# Reading a Binding Site: An HNH Nuclease Domain and a Helical Minibinder

The most distinctive residue at this site is a lysine. It holds a positive charge on a target helix where alanine, leucine and isoleucine lie close by, so a binder must satisfy both charge and grease. The target is an HNH nuclease domain-containing protein from Pseudomonadota. The binder is an 86-residue minibinder that meets it with two helices, helix 1 and helix 3.

Target sequence: MYNSALNKYAEYLQEGFDSDIESDVEAIMEDGYASNTEKASLLKTRIGQGNFRQKLIALWGGCAVTGYKDTSMLVASHIKPWRASSNAERLDRFNGLLLLPTLDKAFDSGLISFDAAGKVLISPLLQEPGTLGVSPDMKVKLQAEHQEYMHFHREQVFRDT

Starting binder sequence: SGDDDAEELIDLLDELVDVIRDYDANEDDNDDDELEEYERLLEQIYQRMEEFRERNDDNPSLQRIARIILALIPTVIRQIRKRRRQ

Structure prediction before any mutation:
Amino acid sequence: MYNSALNKYAEYLQEGFDSDIESDVEAIMEDGYASNTEKASLLKTRIGQGNFRQKLIALWGGCAVTGYKDTSMLVASHIKPWRASSNAERLDRFNGLLLLPTLDKAFDSGLISFDAAGKVLISPLLQEPGTLGVSPDMKVKLQAEHQEYMHFHREQVFRDT
Amino acid sequence: SGDDDAEELIDLLDELVDVIRDYDANEDDNDDDELEEYERLLEQIYQRMEEFRERNDDNPSLQRIARIILALIPTVIRQIRKRRRQ
């Protein structure tokens, strides 16, 4: 039976931060409480997130908004949330932005999104956007393949009220 | 090509998850024919994972990750074999 510590570790693996894959794989295998099904599922999740991150680094080369290039400081962020995504969508490089952590948190929380032209949409609920480095001039360069994912984000995640 | 190799590993893991989950879900109801089929499927996945590892001898990270995952499969096979002897 799965316990809450393993659920929290699965959530950590889904967040897309840069981490040591070999250490994570070893930790999964050493867990005395995880069933074989849980271990296999966590391994799949961890390896899938590493693959997704590598594809986003190749596609974006840096932060999708600011251009910041040190990828160790960047988060691989799903546009359509991981829990709402199919297995194929979870691995699709066009279902992702590579973002600075503050922008990732705002995006994941629905406090920012992007329109079809790639211009930032700022929620009225985001307090002090300038202090967080969010400005109305911000944009991302979206390709056609991003558009359905970003539409989902605008309709289901973004908090316009 | 490195991205393609990681995707192949993920596909193999997806198959492994499906087999183990199905085996676990039917834990008390599996007959000898079903247990034999799970063992056969796991042996096939093991062989494909080993072939994957051999083809990727130039990627130490994938090599090491595959080797660690390969250790999981014999554990499940041993469980199946114990049940068949009962």

The lysine is K44. In the starting model, the binder's L13, D14 and V17 all reach it from helix 1, while helix 3 lies against target residues such as V25, M29 and N36. Every structure and every outcome below is computed; none is measured in a laboratory. Each round alters the reference, meaning the best design so far, and a substitution is kept only if it beats that reference.

## N36, K44 and K55

Problem. Near the end of the binder's helix 3, Q79D swaps an amide for a shorter, charged acid. What happens?

Solution. The modelled interface deteriorates greatly, and the reference stays as it is. Q79 hydrogen-bonds to the target's N36; with D79 the model no longer settles on a reliable pose. The shorter, charged side chain probably suits N36 less well, though one lost bond hardly accounts for so large a drop.

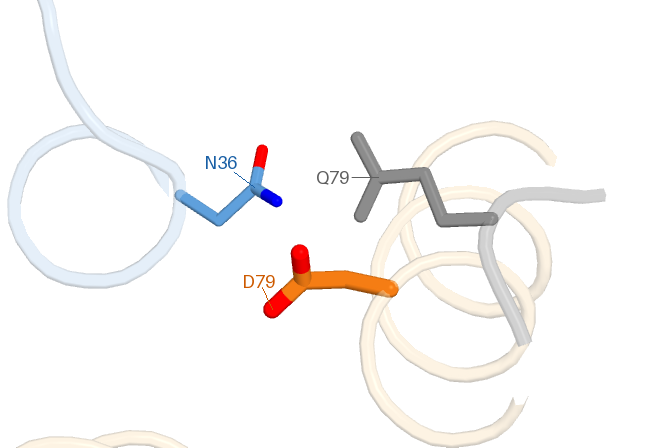
Close-up of Q79D near the target's N36, with the old side chain gray, the new one orange and the target's residues blue. Dashes in these pictures mark polar contacts in a single prediction; the description keeps to bonds found in a majority of the models.

Problem. V17E puts a negative charge in the middle of the binder's helix 1. Does the site accept it?

Solution. The modelled interface improves, and E17 joins the reference. V17 rests against the target's A40 and K44. E17 keeps to A40, adds a hydrogen bond to S41 and forms a salt bridge with K44. Opposite charges attract, which is the likely reason for the gain.

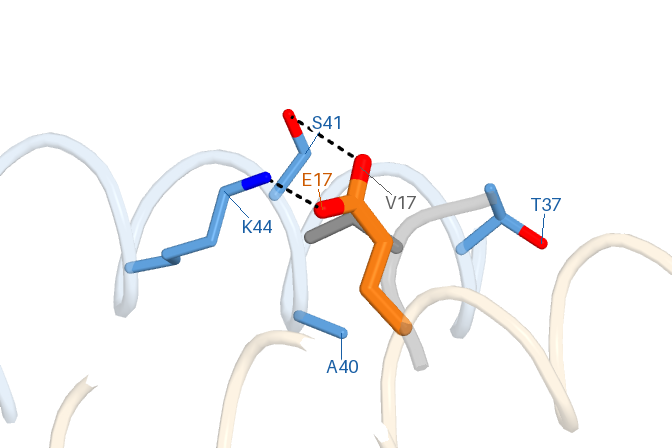
Close-up of V17E with the target's T37, A40, S41 and K44.

Problem. One round pairs E7D on helix 1 with L62H on helix 3. How does the pair fare?

Solution. Predicted affinity is lower, so neither substitution is kept. D7 holds the salt bridge that E7 makes with the target's K55 and even adds a hydrogen bond to N51. Position 62 has no steady target contact before or after. The contacts do not explain the loss, and the pair leaves its source open.

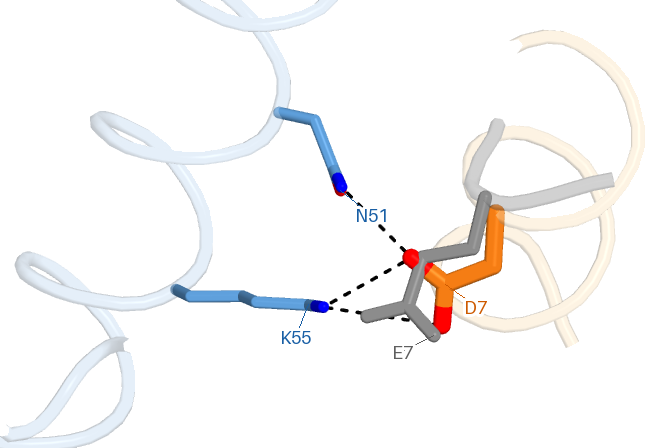
Close-up of E7D with the target's N51 and K55.

## The V25 and E22 Face

Problem. I68Y places a large aromatic ring on helix 3. Is the extra size useful?

Solution. The modelled interface holds about level, and I68 stays. Both side chains lie against the target's V25, E26 and M29. The bulkier tyrosine finds no new partner, while its neighbors I65, I69 and L72 each give up a contact, so its size probably brings no net benefit.

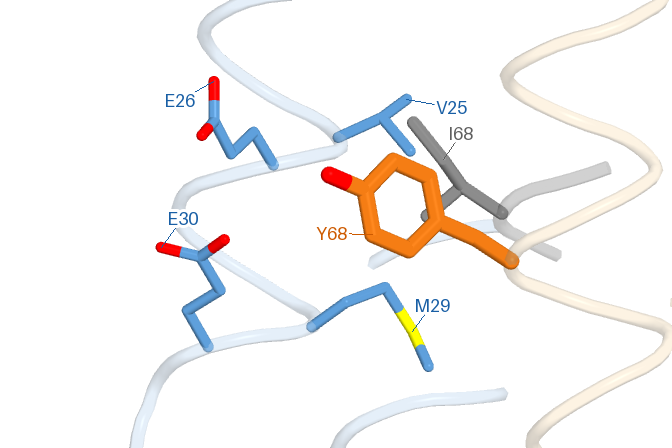
Close-up of I68Y with the target's V25, E26, M29 and E30.

Problem. L9R adds a positive charge to helix 1 while R64N removes one from helix 3. What is the result?

Solution. Predicted affinity is much lower, and the reference is unchanged. L9 sits against the target's I47, and R64 forms a salt bridge with E22; the double variant has no dependable modelled pose. A charge set beside greasy I47 and a lost partner for E22 could each hurt, but the round cannot separate them.

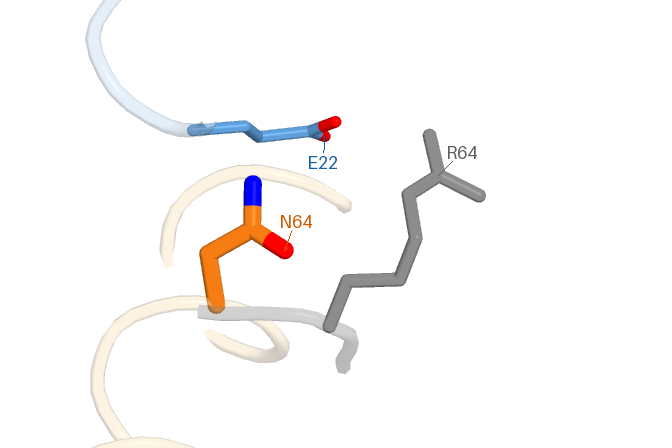
Close-up of R64N, laid onto the earlier design's pose, with the target's E22.

## From S41 to L91

Problem. E17F exchanges the acid on helix 1 for an aromatic ring. Can grease stand in for charge?

Solution. The modelled interface deteriorates, so E17 remains. F17 still touches the target's A40 and S41, but the hydrogen bond to S41 and the salt bridge with K44 are gone. An uncharged ring cannot pair with the lysine, which probably accounts for the loss.

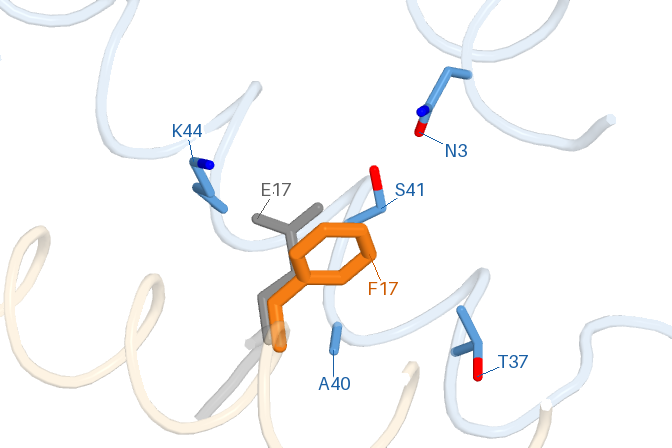
Close-up of E17F with the target's N3, T37, A40, S41 and K44.

Problem. E7L trades a charged residue near the start of helix 1 for a greasy one. What becomes of the interface?

Solution. It improves in the model, and L7 is carried forward. E7 has its salt bridge with the target's K55; L7 instead nestles against N87, A88 and L91. The binder's D3 now pairs with K55, so that lysine still has an acidic partner. Leucine's greasy surface likely suits A88 and L91 better than a charge would.

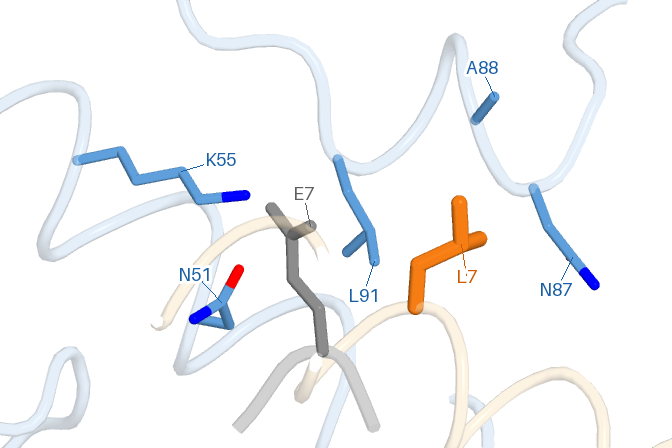
Close-up of E7L with the target's N51, K55, N87, A88 and L91.

## Both Helices, the G16 Loop and T37

Problem. L13A shortens a helix 1 side chain, and L72M reshapes one on helix 3. Does the interface tolerate both?

Solution. Predicted affinity is much lower, and both leucines stay. L13 touches the target's L43 and K44; L72 covers M29, N36, K39 and A40. With both changed, no pose can be trusted. Alanine's smaller surface is a plausible cause, but the pairing leaves the share of each substitution unknown.

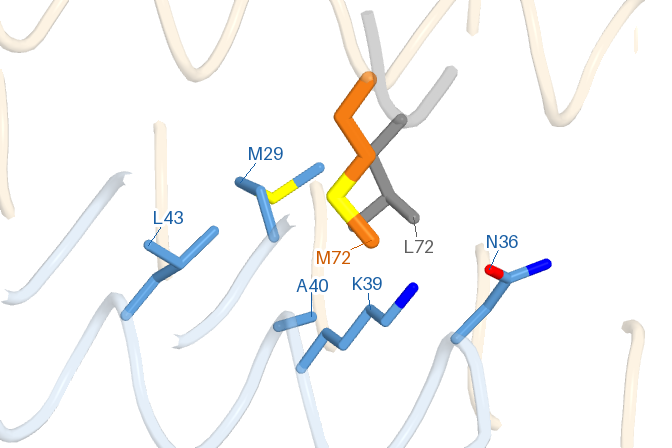
Close-up of L72M with the target's M29, N36, K39, A40 and L43.

Problem. G2F hangs an aromatic ring at the very start of helix 1. Does more contact mean a better score?

Solution. No: the modelled interface deteriorates, and G2 stays. G2 only grazes the target's N51, whereas F2 reaches E15, G16, F17 and N51. Meanwhile the binder's A6 loses N51, and N59 and P60 lose E15. Fitting in the bulky ring may cost more than it adds.

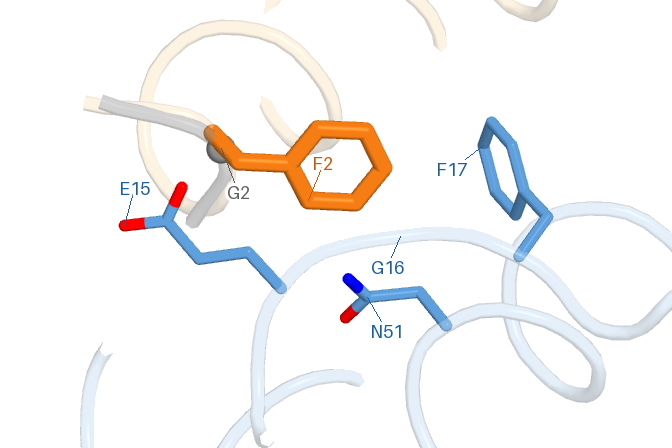
Close-up of G2F with the target's E15, G16, F17 and N51.

Problem. I20A trims a branched side chain on helix 1. How much does that matter?

Solution. A great deal: predicted affinity is much lower, and I20 is retained. A20 still meets the target's N36 and T37, and its backbone even hydrogen-bonds to T37. Yet alanine offers less greasy surface, a likely part of the cost. Farther away, N59, P60 and S61 lose contacts with E15 or Y12.

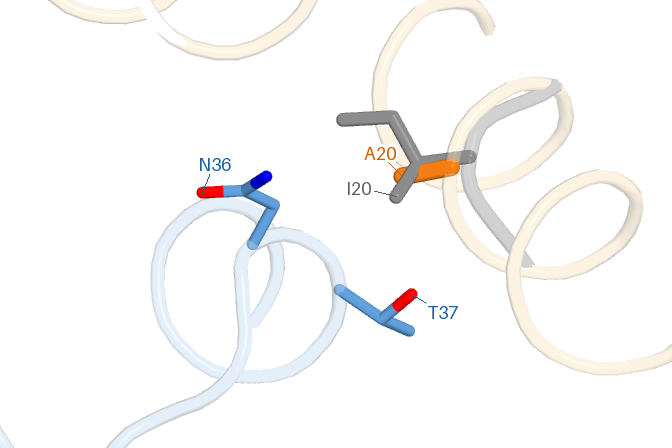
Close-up of I20A with the target's N36 and T37.

Problem. D14Y on helix 1 arrives together with P60K at helix 3. What does the model say?

Solution. The modelled interface deteriorates greatly, and neither is kept. D14 has a salt bridge with the target's K44; Y14 touches K44 and hydrogen-bonds to N87, but carries no charge to pair with the lysine. P60 rests on E15, while K60 has only a faint hold on E11 and E15. The lost charge pair may matter, though the two effects cannot be told apart.

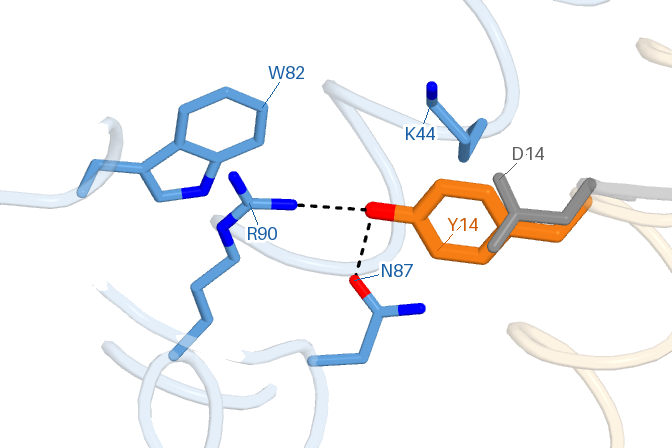
Close-up of D14Y with the target's K44, W82, N87 and R90.

## The Middle of Helix 1 with Helix 3

Problem. I10M on helix 1 is combined with S61Q on helix 3. Which way does the pair move the design?

Solution. The modelled interface improves, and both enter the reference. I10 touches the target's K44, I47, G48 and N87; M10 gives up I47 but gains W82 and L91. S61 contacts Y12 and E15, whereas Q61 moves to F17 and I21, and its side chain hydrogen-bonds to the backbone of D18. Longer side chains probably help both reach new partners, but the credit is shared.

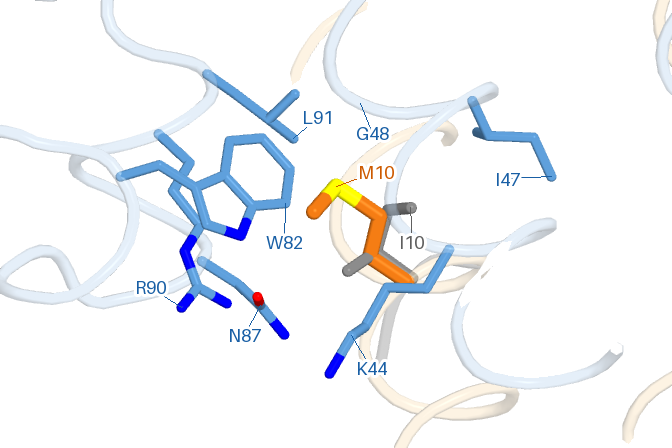
Close-up of I10M with the target's K44, I47, G48, W82, N87, R90 and L91.

Problem. D11E lengthens an acid on helix 1, and I69R puts a positive charge on helix 3. Is either welcome?

Solution. Together they make predicted affinity much lower, and the reference stands. D11 hydrogen-bonds to the target's N87, which E11 scarcely meets. I69 lies on L43; R69 shifts to I47. Charge against these greasy residues is a likely problem, though D11E may contribute too.

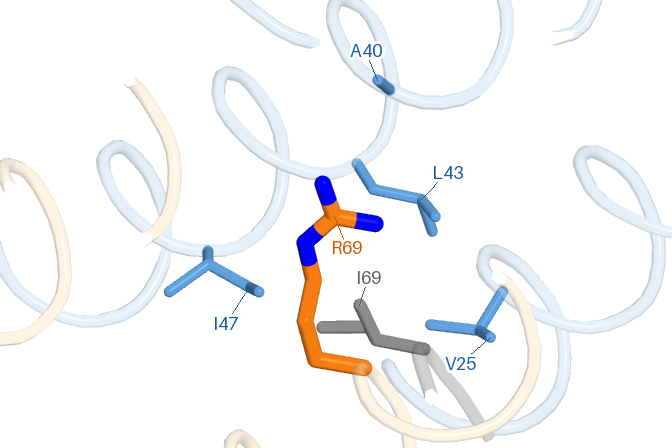
Close-up of I69R with the target's V25, A40, L43 and I47.

## Helix 3 near M29, Helix 1 near K44 and N51

Problem. I68T makes a helix 3 side chain smaller and more polar. Does the design notice?

Solution. Hardly: predicted affinity is about the same, and I68 stays. T68 keeps the contacts with the target's V25, E26 and M29. This spot seems undemanding about size and polarity.

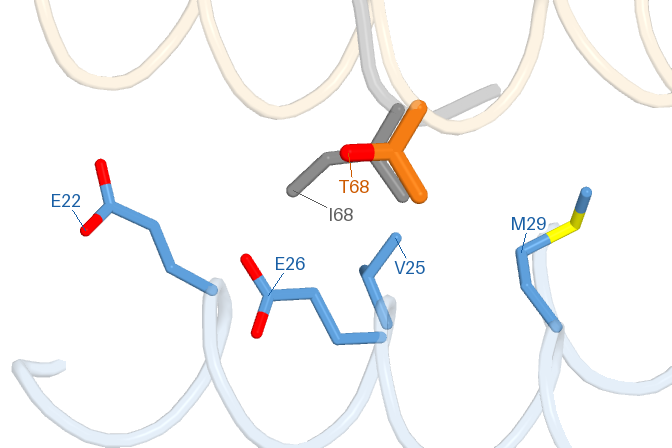
Close-up of I68T with the target's E22, V25, E26 and M29.

Problem. Q61H and I68M alter two helix 3 residues at once. Do they shift the balance?

Solution. The modelled interface is essentially unchanged, so neither is adopted. Q61's contacts with the target's F17, I21 and D18 give way to H61's with F17, D18 and S19, plus a hydrogen bond to E22. M68 keeps V25 and E26 but loses M29. Gains and losses may offset each other.

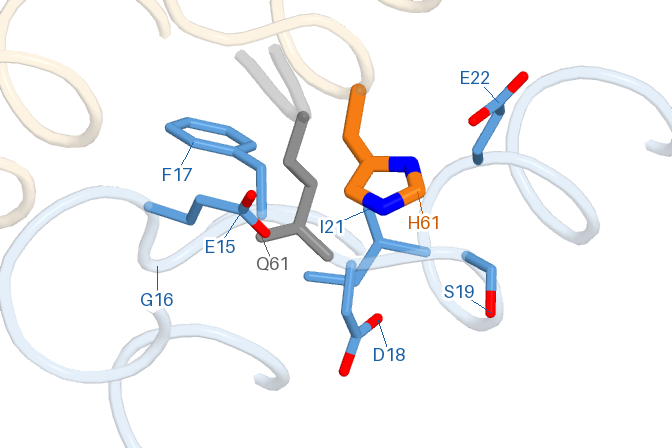
Close-up of Q61H with the target's E15, G16, F17, D18, S19, I21 and E22.

Problem. E17D keeps the charge on helix 1 but shortens its reach. Is charge alone enough?

Solution. Apparently not: predicted affinity is lower, and E17 stays. E17 touches the target's A40 and S41 and pairs with K44. D17 makes only slight contact with T37, A40 and S41, and the salt bridge disappears. The shorter acid probably cannot reach as well.

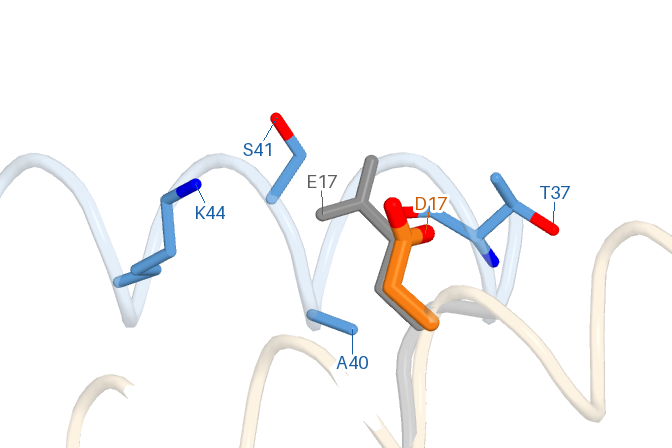
Close-up of E17D with the target's T37, A40, S41 and K44.

Problem. A6V adds a little greasy bulk near the start of helix 1. What does it do?

Solution. The modelled interface improves, and V6 joins the reference. A6 touches only the target's N51; V6 keeps it and adds F17 and L91. The larger greasy side chain likely covers those two residues better.

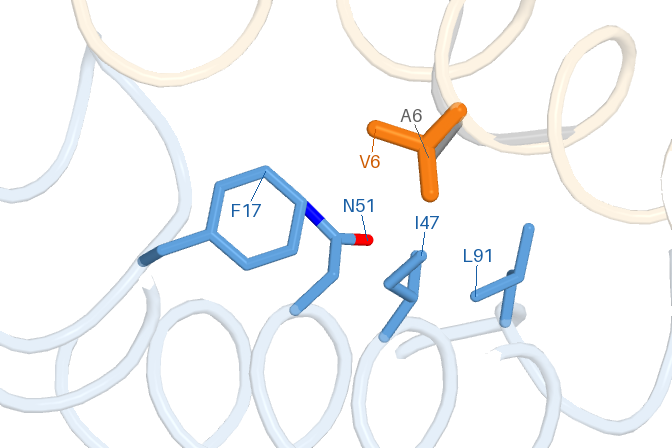
Close-up of A6V with the target's F17, I47, N51 and L91.

## The Resulting Design

The A6V design is the overall best. It combines V17E, E7L, I10M, S61Q and A6V, and its predicted affinity is far higher than the starting design's.

Final binder sequence: SGDDDVLELMDLLDELEDVIRDYDANEDDNDDDELEEYERLLEQIYQRMEEFRERNDDNPQLQRIARIILALIPTVIRQIRKRRRQ

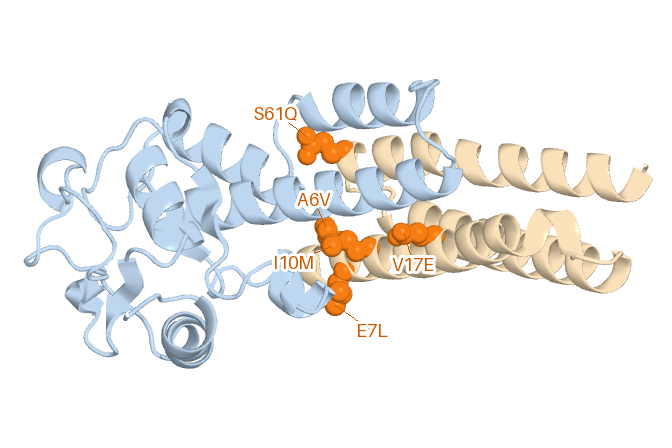
The whole final complex, with the target pale blue, the binder pale orange and the side chains that differ from the start shown as orange spheres.

## What This Target Wants from a Binder

Along helix 1, the predictions favor greasy side chains of fitted size: valine at 6 and leucine at 7, near the target's L91, and isoleucine rather than alanine at 20, near T37. Methionine at 10 looks favorable, but it arrived with glutamine at 61. Bulk is no cure-all, since phenylalanine at 2 gains contacts and still lowers the prediction.

Around K44, the predictions favor acids. At 17, glutamate outperforms valine, phenylalanine and aspartate, so reach matters as well as charge, although the final model lists E17 against A40 and S41 without the salt bridge. D14 does pair with K44 there, and D3 with K55.

On helix 3, glutamine at 79 is preferred to aspartate, while position 68 accepts isoleucine, tyrosine or threonine about equally. Keeping L9, L13, I69 and L72 greasy, and R64 opposite E22, is the cautious choice. Those positions were only tested in pairs, so the predictions warn against the combinations without proving which member did the harm.